Researcher: The target is 5'-methylthioadenosine phosphorylase from Alphaproteobacteria. Its site combines helices with an adjoining loop, and the binder is an antibody Fv.

Target: MKRLIFALAATLTTGTAAADGFVMGAGRWTCEQVLTIAAQAEGSEFEQLAGWLMGFWSHATFQRETRFIDIVEDVGGRGIFDATMGECQRAPGDTQLYIVSRSMIENTK

Starting binder: VH: QVKLQQSGAEFVKAGASVKLSCKTSGYTKTPLFLHWVKQSPGQGLEWIGEIITSSGTTNYNQKFKGKATLTVDKSSSTAYMHLNSLTSEDSAVYYCTSLVSPSPSWGQGTTVTVSS VL: DIELTQSPLSLPVSLGDQASISCTSSQSLLFSEEYSYLHWYLQKPGQSPKLLIYTESKRFSGVPDRFSGSGSGTDFTLKISRVEAADLGIYFCSQTLSDEYTFGGGTKLEIK

Structure prediction before any mutation:
Amino acid sequence: MKRLIFALAATLTTGTAAADGFVMGAGRWTCEQVLTIAAQAEGSEFEQLAGWLMGFWSHATFQRETRFIDIVEDVGGRGIFDATMGECQRAPGDTQLYIVSRSMIENTK
Amino acid sequence: QVKLQQSGAEFVKAGASVKLSCKTSGYTKTPLFLHWVKQSPGQGLEWIGEIITSSGTTNYNQKFKGKATLTVDKSSSTAYMHLNSLTSEDSAVYYCTSLVSPSPSWGQGTTVTVSS
Amino acid sequence: DIELTQSPLSLPVSLGDQASISCTSSQSLLFSEEYSYLHWYLQKPGQSPKLLIYTESKRFSGVPDRFSGSGSGTDFTLKISRVEAADLGIYFCSQTLSDEYTFGGGTKLEIK
């Protein structure tokens, strides 16, 4: 039942469980894996990585103020991809992509 | 393991330019980011800049903008650093490196000696 | 620029001693409250620098457990519990939090 997933996600966002979410897809990959995939710059894993990032940041723009939205529009999807690879090269190799991405969003003002 | 092979020592006159190379050798994949670091005699390490090897996109330390130019030739897996208008202050060992990345590696260094 | 100040500049030791090297940052190196982007390198005589410790306290692969890193966001310490001849050289701290990476001035670990 595909529609039940959306209903459960909506009810889970109101509690103290806001400290933990549920991550699917490329967001679960480690920075070591992400950097390896990005270096190849092609293939289905590269496209999944890029799509996950654009989707994650797109959702964030619905949660944030106009200044944040303007920054994301100005930087663009390529800029966000490159900046995320930059953060992954600096993070420990076993760090998951969603952790890096959440931190970047949180620090973008 | 990533192996980074740098070009040989350079002995040049002030005002000249040099182009240093850094090749990813063997069967290893080229790191996504390559960095260049300067080590002057009696001084610490200075980060010059980085290049994304898949796209050629660069980011420079402000101090080295106009001095250093980073490029990459993807077909040969070779990165380059061009240093222009050399002075005695440019005499140093220059490293290419992947720094902290999951497979950190440093080239052996290239010594540049600038004479008046 | 984020400035890193190392102390001491020179640290004479006897083999088997404990050694402690300090690195102080002009601003916090915390990223998202999980990582301090402070790293330690060792450059042995005639060699390129090599990574020892990354993100404050994580030992790089193959680095002996006598090396340990700690810190408080701005003040960082590298400790060597029992110095060996192979540990002699220059230790650099480095930060990668900002878009312009910086290094400390170095600490030379040498025999008394």
């Amino acid at each position: 039942m595909k529609r039940l997933i959306f209903a459960l996600a909506a009810t889970l966002t109101t509690g103290t469980a806001a400290a933990d979410g549920f991550v699917m897809g490329a967001g679960r990959w480690t920075c070591e894996q992400v950097l390896t995939i990005a270096a190849q710059a092609e293939g289905s894993e590269f496209e999944q990585l890029a799509g996950w990032l654009m989707g994650f940041w797109s959702h964030a723009t619905f949660q944030r103020e106009t200044r944040f939205i303007d920054i994301v529009e100005d930087v663009g999807g390529r800029g966000i991809f490159d900046a995320t690879m930059g953060e992954c090269q600096r993070a420990p190799g076993d760090t998951q992509l969603y952790i890096v991405s959440r931190s970047m969003i949180e620090n973008t003002k | 393991q990533v192996k980074l092979q740098q070009s040989g020592a350079e002995f040049v006159k002030a005002g000249a330019s040099v182009k240093l190379s850094c090749k990813t050798s063997g069967y290893t994949k080229t790191p996504l980011f390559l960095h260049w670091v300067k080590q002057s005699p009696g001084q610490g390490l200075e980060w010059i800049g980085e290049i994304i090897t898949s796209s050629g996109t660069t980011n420079y330390n402000q101090k080295f903008k106009g001095k250093a130019t980073l490029t990459v030739d993807k077909s040969s897996s070779t990165a380059y650093m061009h240093l222009n208008s050399l002075t005695s202050e440019d005499s140093a060992v220059y490293y290419c490196t992947s720094l902290v990345s999951p497979s950190p590696s440093w080239g052996q260094g290239t010594t540049v000696t600038v004479s008046s | 620029d984020i400035e890193l100040t190392q102390s001491p500049l020179s640290l004479p030791v006897s083999l088997g001693d404990q050694a402690s090297i300090s690195c102080t940052s002009s601003q916090s190196l915390l990223f998202s409250e999980e990582y301090s982007y402070l790293h330690w390198y060792l450059q042995k005589p005639g060699q390129s620098p090599k990574l020892l410790i990354y993100t404050e306290s994580k030992r790089f692969s193959g680095v002996p457990d006598r090396f340990s890193g700690s810190g408080s966001g701005t003040d960082f310490t590298l400790k060597i519990s029992r110095v060996e001849a192979a540990d002699l050289g220059i230790y650099f701290c480095s930060q990668t939090l900002s878009d312009e990476y910086t290094f400390g001035g170095g600490t030379k670990l040498e025999i008394k």

Modeller: All structures and binding outcomes here are computed, not measured. Binder residues carry HC or LC for heavy or light chain; unprefixed residues are the target's. Numbering runs sequentially along each chain.

Researcher: After HC P102V and LC Y54F, does the binder attach better?

Modeller: No, it is predicted to attach about as before, so the start remains our baseline. HC V102, in CDR-H3, keeps the proline's contact with E32 but loses L35. Framework residue LC F54, lacking the hydroxyl, extends its packing from P92 to R90 and A91. These shifts may offset each other.

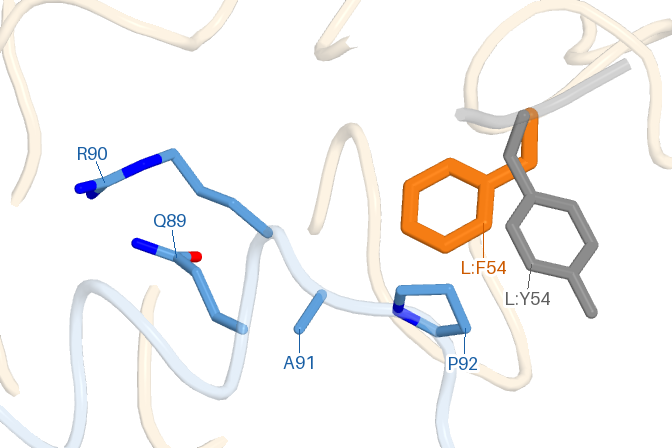
LC Y54F beside Q89, R90, A91 and P92, with the old side chain gray, the new one orange and target residues blue. In every panel, a dashed line is a polar contact in that particular model; the text follows the consensus of the predictions, so the two can differ.

Researcher: Is HC F33Y with LC Y37F an upgrade?

Modeller: No, a predicted downgrade. In CDR-H1, HC Y33 still lies against M85, G86 and Q89, adding hydrogen bonds to the D82 and G86 backbones. In CDR-L1, LC F37 retains R90 and A91. Burying a hydroxyl may cost more than those bonds repay, though either mutation could be responsible.

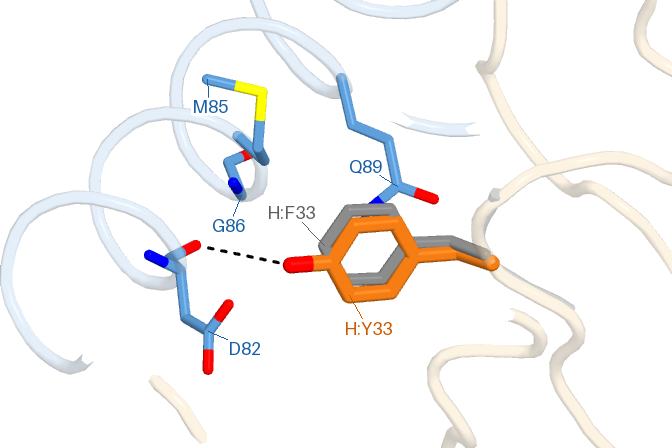
HC F33Y beside D82, M85, G86 and Q89.

Researcher: True or false: HC S54T with LC Y35I strengthens binding.

Modeller: False; predicted binding is essentially unchanged. In CDR-H2, threonine rests against A39 and A41, which serine only grazes. In CDR-L1, isoleucine gives up tyrosine's packing on P92 and T95 and its hydrogen bond to T95, perhaps cancelling any gain.

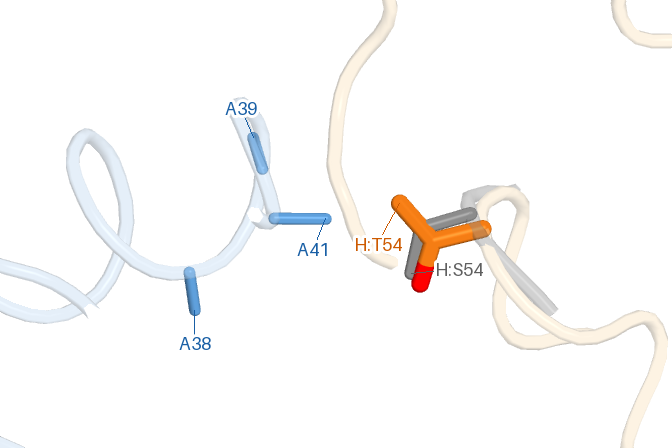
HC S54T beside A38, A39 and A41.

Researcher: Would one anticipate weaker binding with HC T30M and LC E34S?

Modeller: No, comparable binding is anticipated. HC 30, in CDR-H1, only brushes A39 with either side chain, and LC 34, in CDR-L1, finds no lasting partner. Both seem too peripheral for these changes to matter.

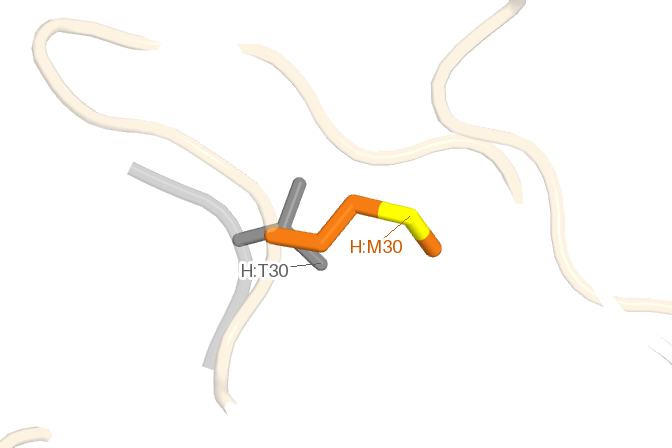
HC T30M, with no target residue close enough to draw.

Researcher: What is the net effect of HC F33L?

Modeller: A large predicted loss in binding. The design cannot be placed reliably on the target, so its contacts are unknown. Leucine is still hydrophobic, which suggests that M85, G86 and Q89 need phenylalanine's broad, flat ring. Glycine leaves helix backbone exposed for such a ring to cover.

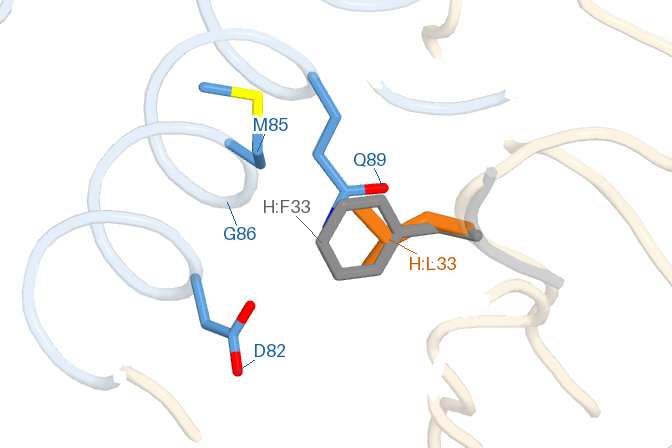
HC F33L laid onto the earlier pose, beside D82, M85, G86 and Q89.

Researcher: Does HC F33H with LC Y37D enhance affinity?

Modeller: No, predicted affinity is greatly diminished, again without a trustworthy pose. Histidine offers M85 and G86 a smaller, more polar ring, while aspartate removes the ring that meets R90 and A91. Lost packing at either position could contribute.

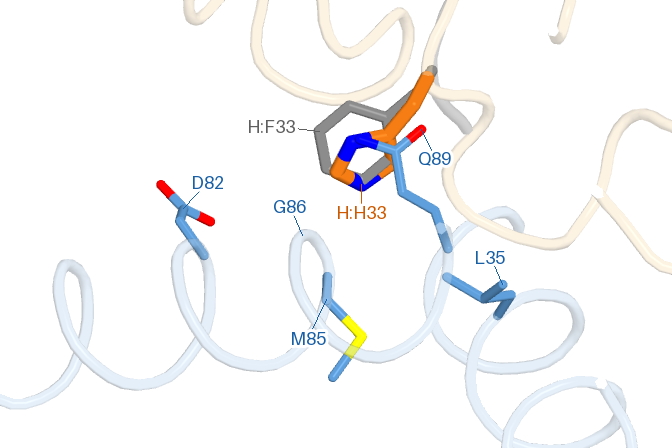
HC F33H laid onto the earlier pose, beside L35, D82, M85, G86 and Q89.

Researcher: After HC H35Y, does the binder attach better?

Modeller: No, it is predicted to attach less well. This CDR-H1 histidine hydrogen-bonds to Q89, as do HC E50 and LC Y101. Tyrosine presses against Q89 instead, and all three bonds disappear. Its bulk probably disrupts the polar network, and new backbone-mediated bonds from HC S98 and HC S101 apparently cannot compensate.

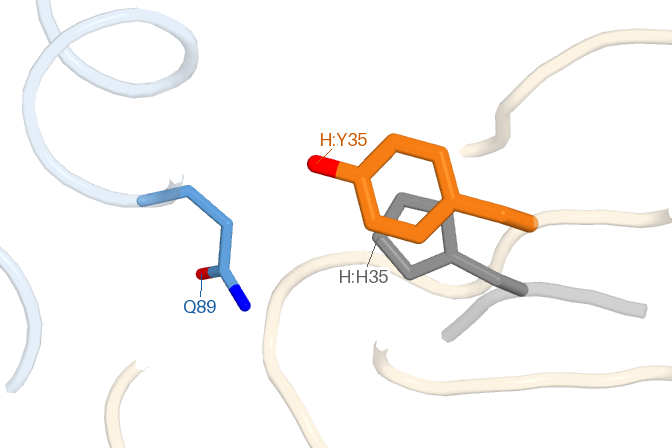
HC H35Y beside Q89.

Researcher: Is HC L32Y with LC F31Y an upgrade?

Modeller: Yes, a predicted upgrade, and it becomes the baseline. In CDR-H1, HC Y32 keeps leucine's contacts with A38, A39 and M85, reaches L35 and F81, and hydrogen-bonds to D82. Tyrosine seems suited to this hydrophobic patch with an acidic edge. In CDR-L1, LC Y31 keeps S103 but loses E87. Elsewhere, R90 gains a salt bridge with LC D99 and a bond to the LC L97 backbone. Neither mutation can be credited alone.

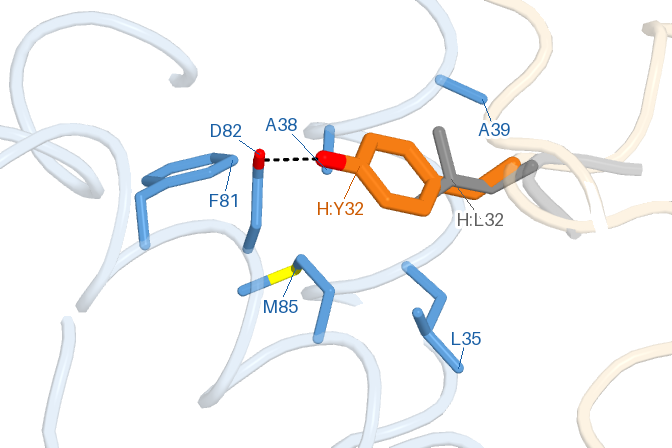
HC L32Y beside L35, A38, A39, F81, D82 and M85.

Researcher: True or false: HC F33Y with HC S101F strengthens binding.

Modeller: False; predicted binding gets much weaker. HC Y33 bonds to the G86 backbone but loses L35. In CDR-H3, HC F101 replaces serine's glancing contacts with a backbone bond to G93. Meanwhile HC I52 leaves D82, LC K58 leaves P92 and LC L97 releases R90, so the added bulk may unsettle the wider interface.

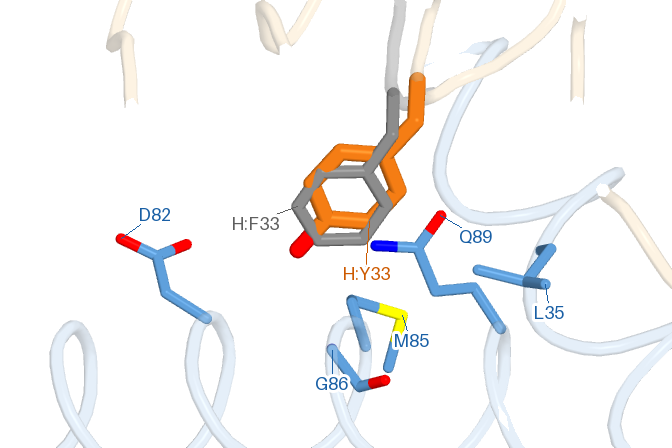
HC F33Y beside L35, D82, M85, G86 and Q89.

Researcher: Would one anticipate weaker binding with HC S101A and LC E33N?

Modeller: No, better binding is anticipated, and both mutations join the baseline. HC A101 merely skims Q89, while LC N33, in CDR-L1, brushes S103 where glutamate has no stable contact. Elsewhere HC N59 reaches K2, and LC Y31 and LC L97 reach R3. The mutated residues' own contacts don't explain the gain.

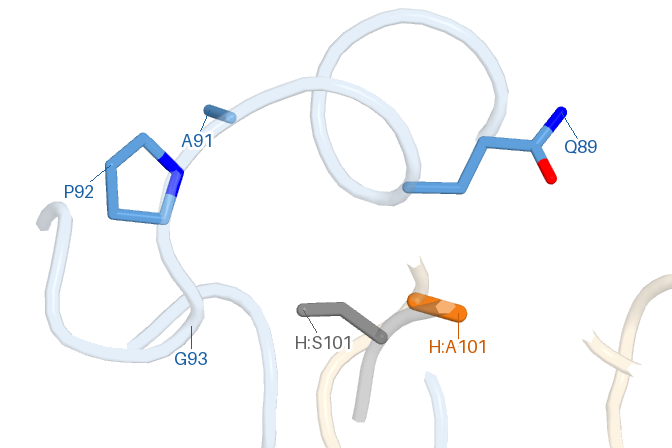
HC S101A beside Q89, A91, P92 and G93.

Researcher: What is the net effect of HC Y32M with LC Y37L?

Modeller: A large net loss in computed binding. Methionine keeps A38, A39 and M85 but loses L35 and the D82 hydrogen bond. Leucine keeps R90 but loses A91. Both replacements lack tyrosine's ring and hydroxyl and plausibly fit less fully, though their effects can't be separated.

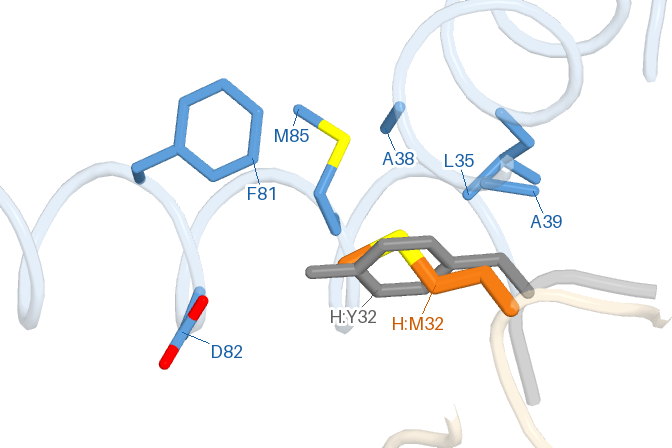
HC Y32M beside L35, A38, A39, F81, D82 and M85.

Researcher: Does HC Y32P with LC S32D enhance affinity?

Modeller: No, predicted affinity falls sharply, and no dependable pose emerges. Proline cannot reproduce tyrosine's reach or its D82 bond, and may distort the loop. Aspartate puts a charge where the CDR-L1 serine hydrogen-bonds to S103 and N107. Either could be damaging.

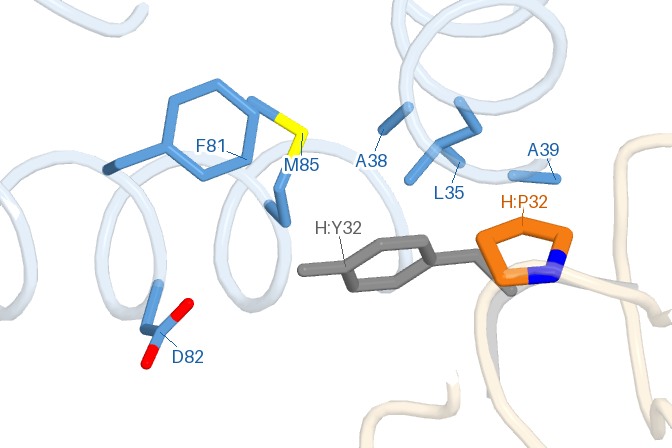
HC Y32P beside L35, A38, A39, F81, D82 and M85.

Researcher: After HC N59D and LC T96E, does the binder attach better?

Modeller: No, it is predicted to attach far less well. In CDR-H2, HC D59 loses asparagine's packing against M1 and K2. In CDR-L3, LC E96 only grazes R90, as threonine does. Neither acid forms a salt bridge, so unpaired charge may be costly, but the contacts hardly explain so large a drop.

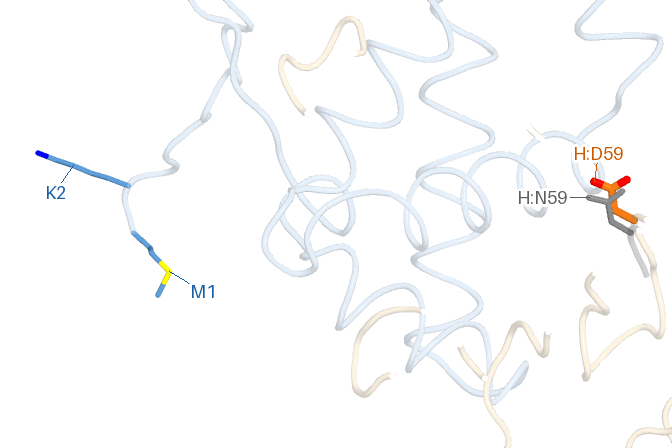
HC N59D beside M1 and K2.

Researcher: Is HC S54Y an upgrade?

Modeller: No, more of a sidegrade in the predictions. Tyrosine settles against A41, whereas serine skims A38, A39 and A41. As with threonine earlier, extra packing here seems to add little.

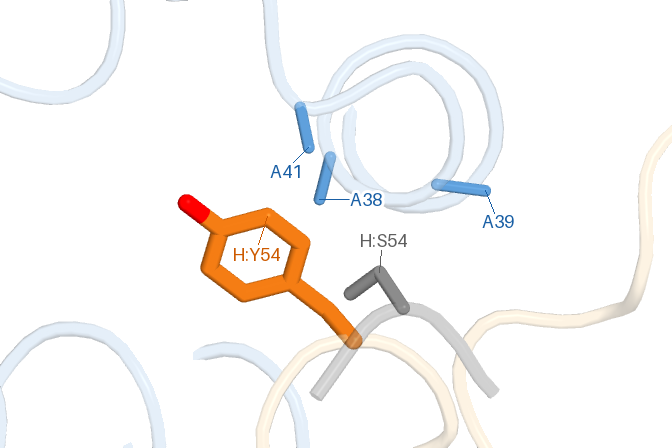
HC S54Y beside A38, A39 and A41.

Researcher: True or false: HC P102D strengthens binding.

Modeller: True, predicted binding improves greatly, making this the baseline. Proline lies against E32 and L35; aspartate instead meets P92 and hydrogen-bonds to the G93 backbone. Next door, HC A101 gains a backbone bond with Q89 and packing against R90, although HC N59 loses K2. A short carboxylate is a good acceptor for backbone NH groups, and it probably fastens CDR-H3 to the target's loop.

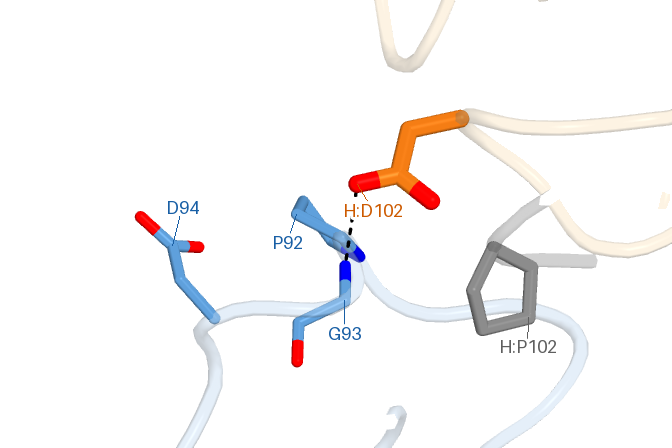
HC P102D beside P92, G93 and D94, with the old binder laid onto the new pose.

Researcher: Would one anticipate weaker binding with HC P31E and HC D102G?

Modeller: Yes, weaker binding is anticipated. HC 31, in CDR-H1, hardly reaches A39 either way, while glycine surrenders both the P92 packing and the G93 bond. That loss is the likelier cause, though removing proline could also loosen CDR-H1.

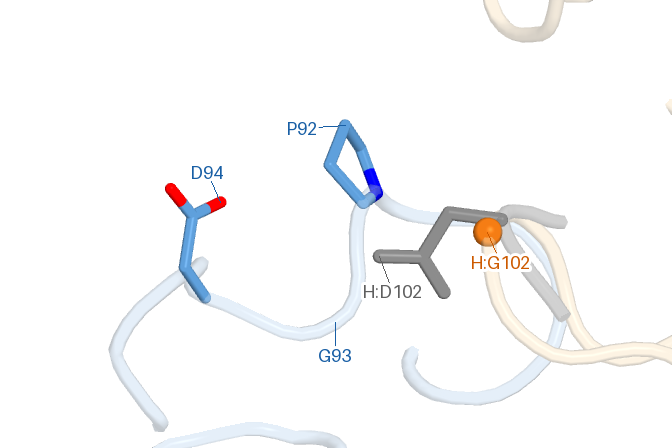
HC D102G beside P92, G93 and D94.

Researcher: What is the net effect of HC D102L?

Modeller: A net loss in modelled binding. Leucine abandons P92 and G93 for E32 and L35, and HC A101 stops packing against R90. Proline, valine and leucine all face E32, suggesting that nonpolar contact there is a poor substitute for aspartate's bond to the loop.

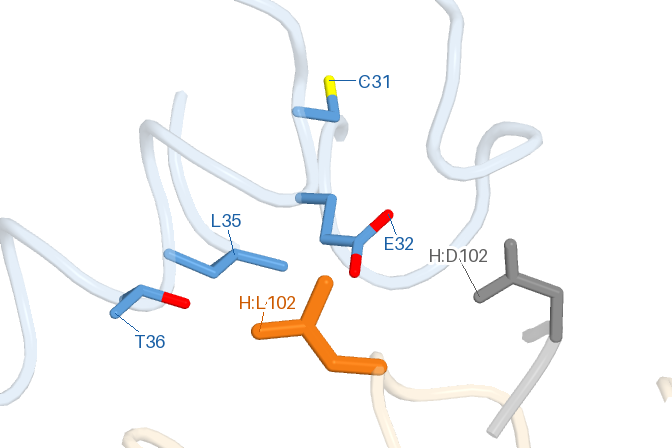
HC D102L beside C31, E32, L35 and T36, with the old binder laid onto the new pose.

Researcher: Does HC K29E with LC T96D enhance affinity?

Modeller: No, predicted affinity is diminished. HC 29, in CDR-H1, loses its faint contact with Q40. LC D96 engages R90 more than threonine does, through packing and a backbone hydrogen bond, but forms no salt bridge. These contacts leave the decline unexplained.

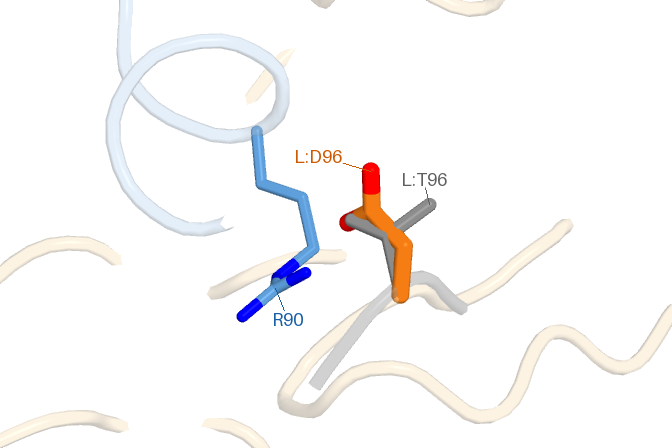
LC T96D beside R90.

Researcher: Which design is best overall?

Modeller: The one combining HC L32Y, HC S101A, HC P102D, LC F31Y and LC E33N. It is predicted to bind far better than the start, with a confidently modelled interface.

Final binder: VH: QVKLQQSGAEFVKAGASVKLSCKTSGYTKTPYFLHWVKQSPGQGLEWIGEIITSSGTTNYNQKFKGKATLTVDKSSSTAYMHLNSLTSEDSAVYYCTSLVADSPSWGQGTTVTVSS VL: DIELTQSPLSLPVSLGDQASISCTSSQSLLYSNEYSYLHWYLQKPGQSPKLLIYTESKRFSGVPDRFSGSGSGTDFTLKISRVEAADLGIYFCSQTLSDEYTFGGGTKLEIK

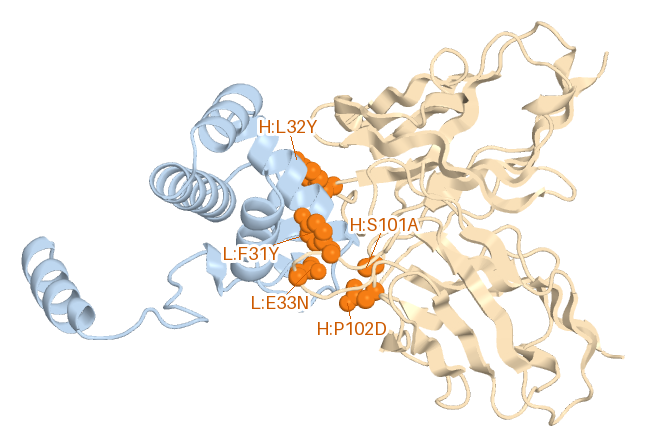
The final complex, with the target pale blue, the binder pale orange and side chains that differ from the start as orange spheres.

Researcher: What does this target want from a binder?

Modeller: The predictions favor aromatic rings against its helices: tyrosine at HC 32, covering A38, A39, F81 and M85 while bonding to D82, and phenylalanine at HC 33 over G86. They favor polar partners for Q89, namely HC H35, HC E50 and LC Y101. In CDR-H3, they favor a small residue at HC 101 and aspartate at HC 102, the clearest single gain. The light chain completes the interface, with LC Y37 and LC D99 at R90, LC Y35 and LC Y54 at P92, and LC Y31 and LC S32 at N107 and S103 respectively.

They argue against leucine at HC 33 or HC 102 and tyrosine at HC 35. Paired mutations also caution, less conclusively, against other substitutions at HC 33, replacing HC Y32 or LC Y37, and putting an acid at LC 96 simply because R90 is close.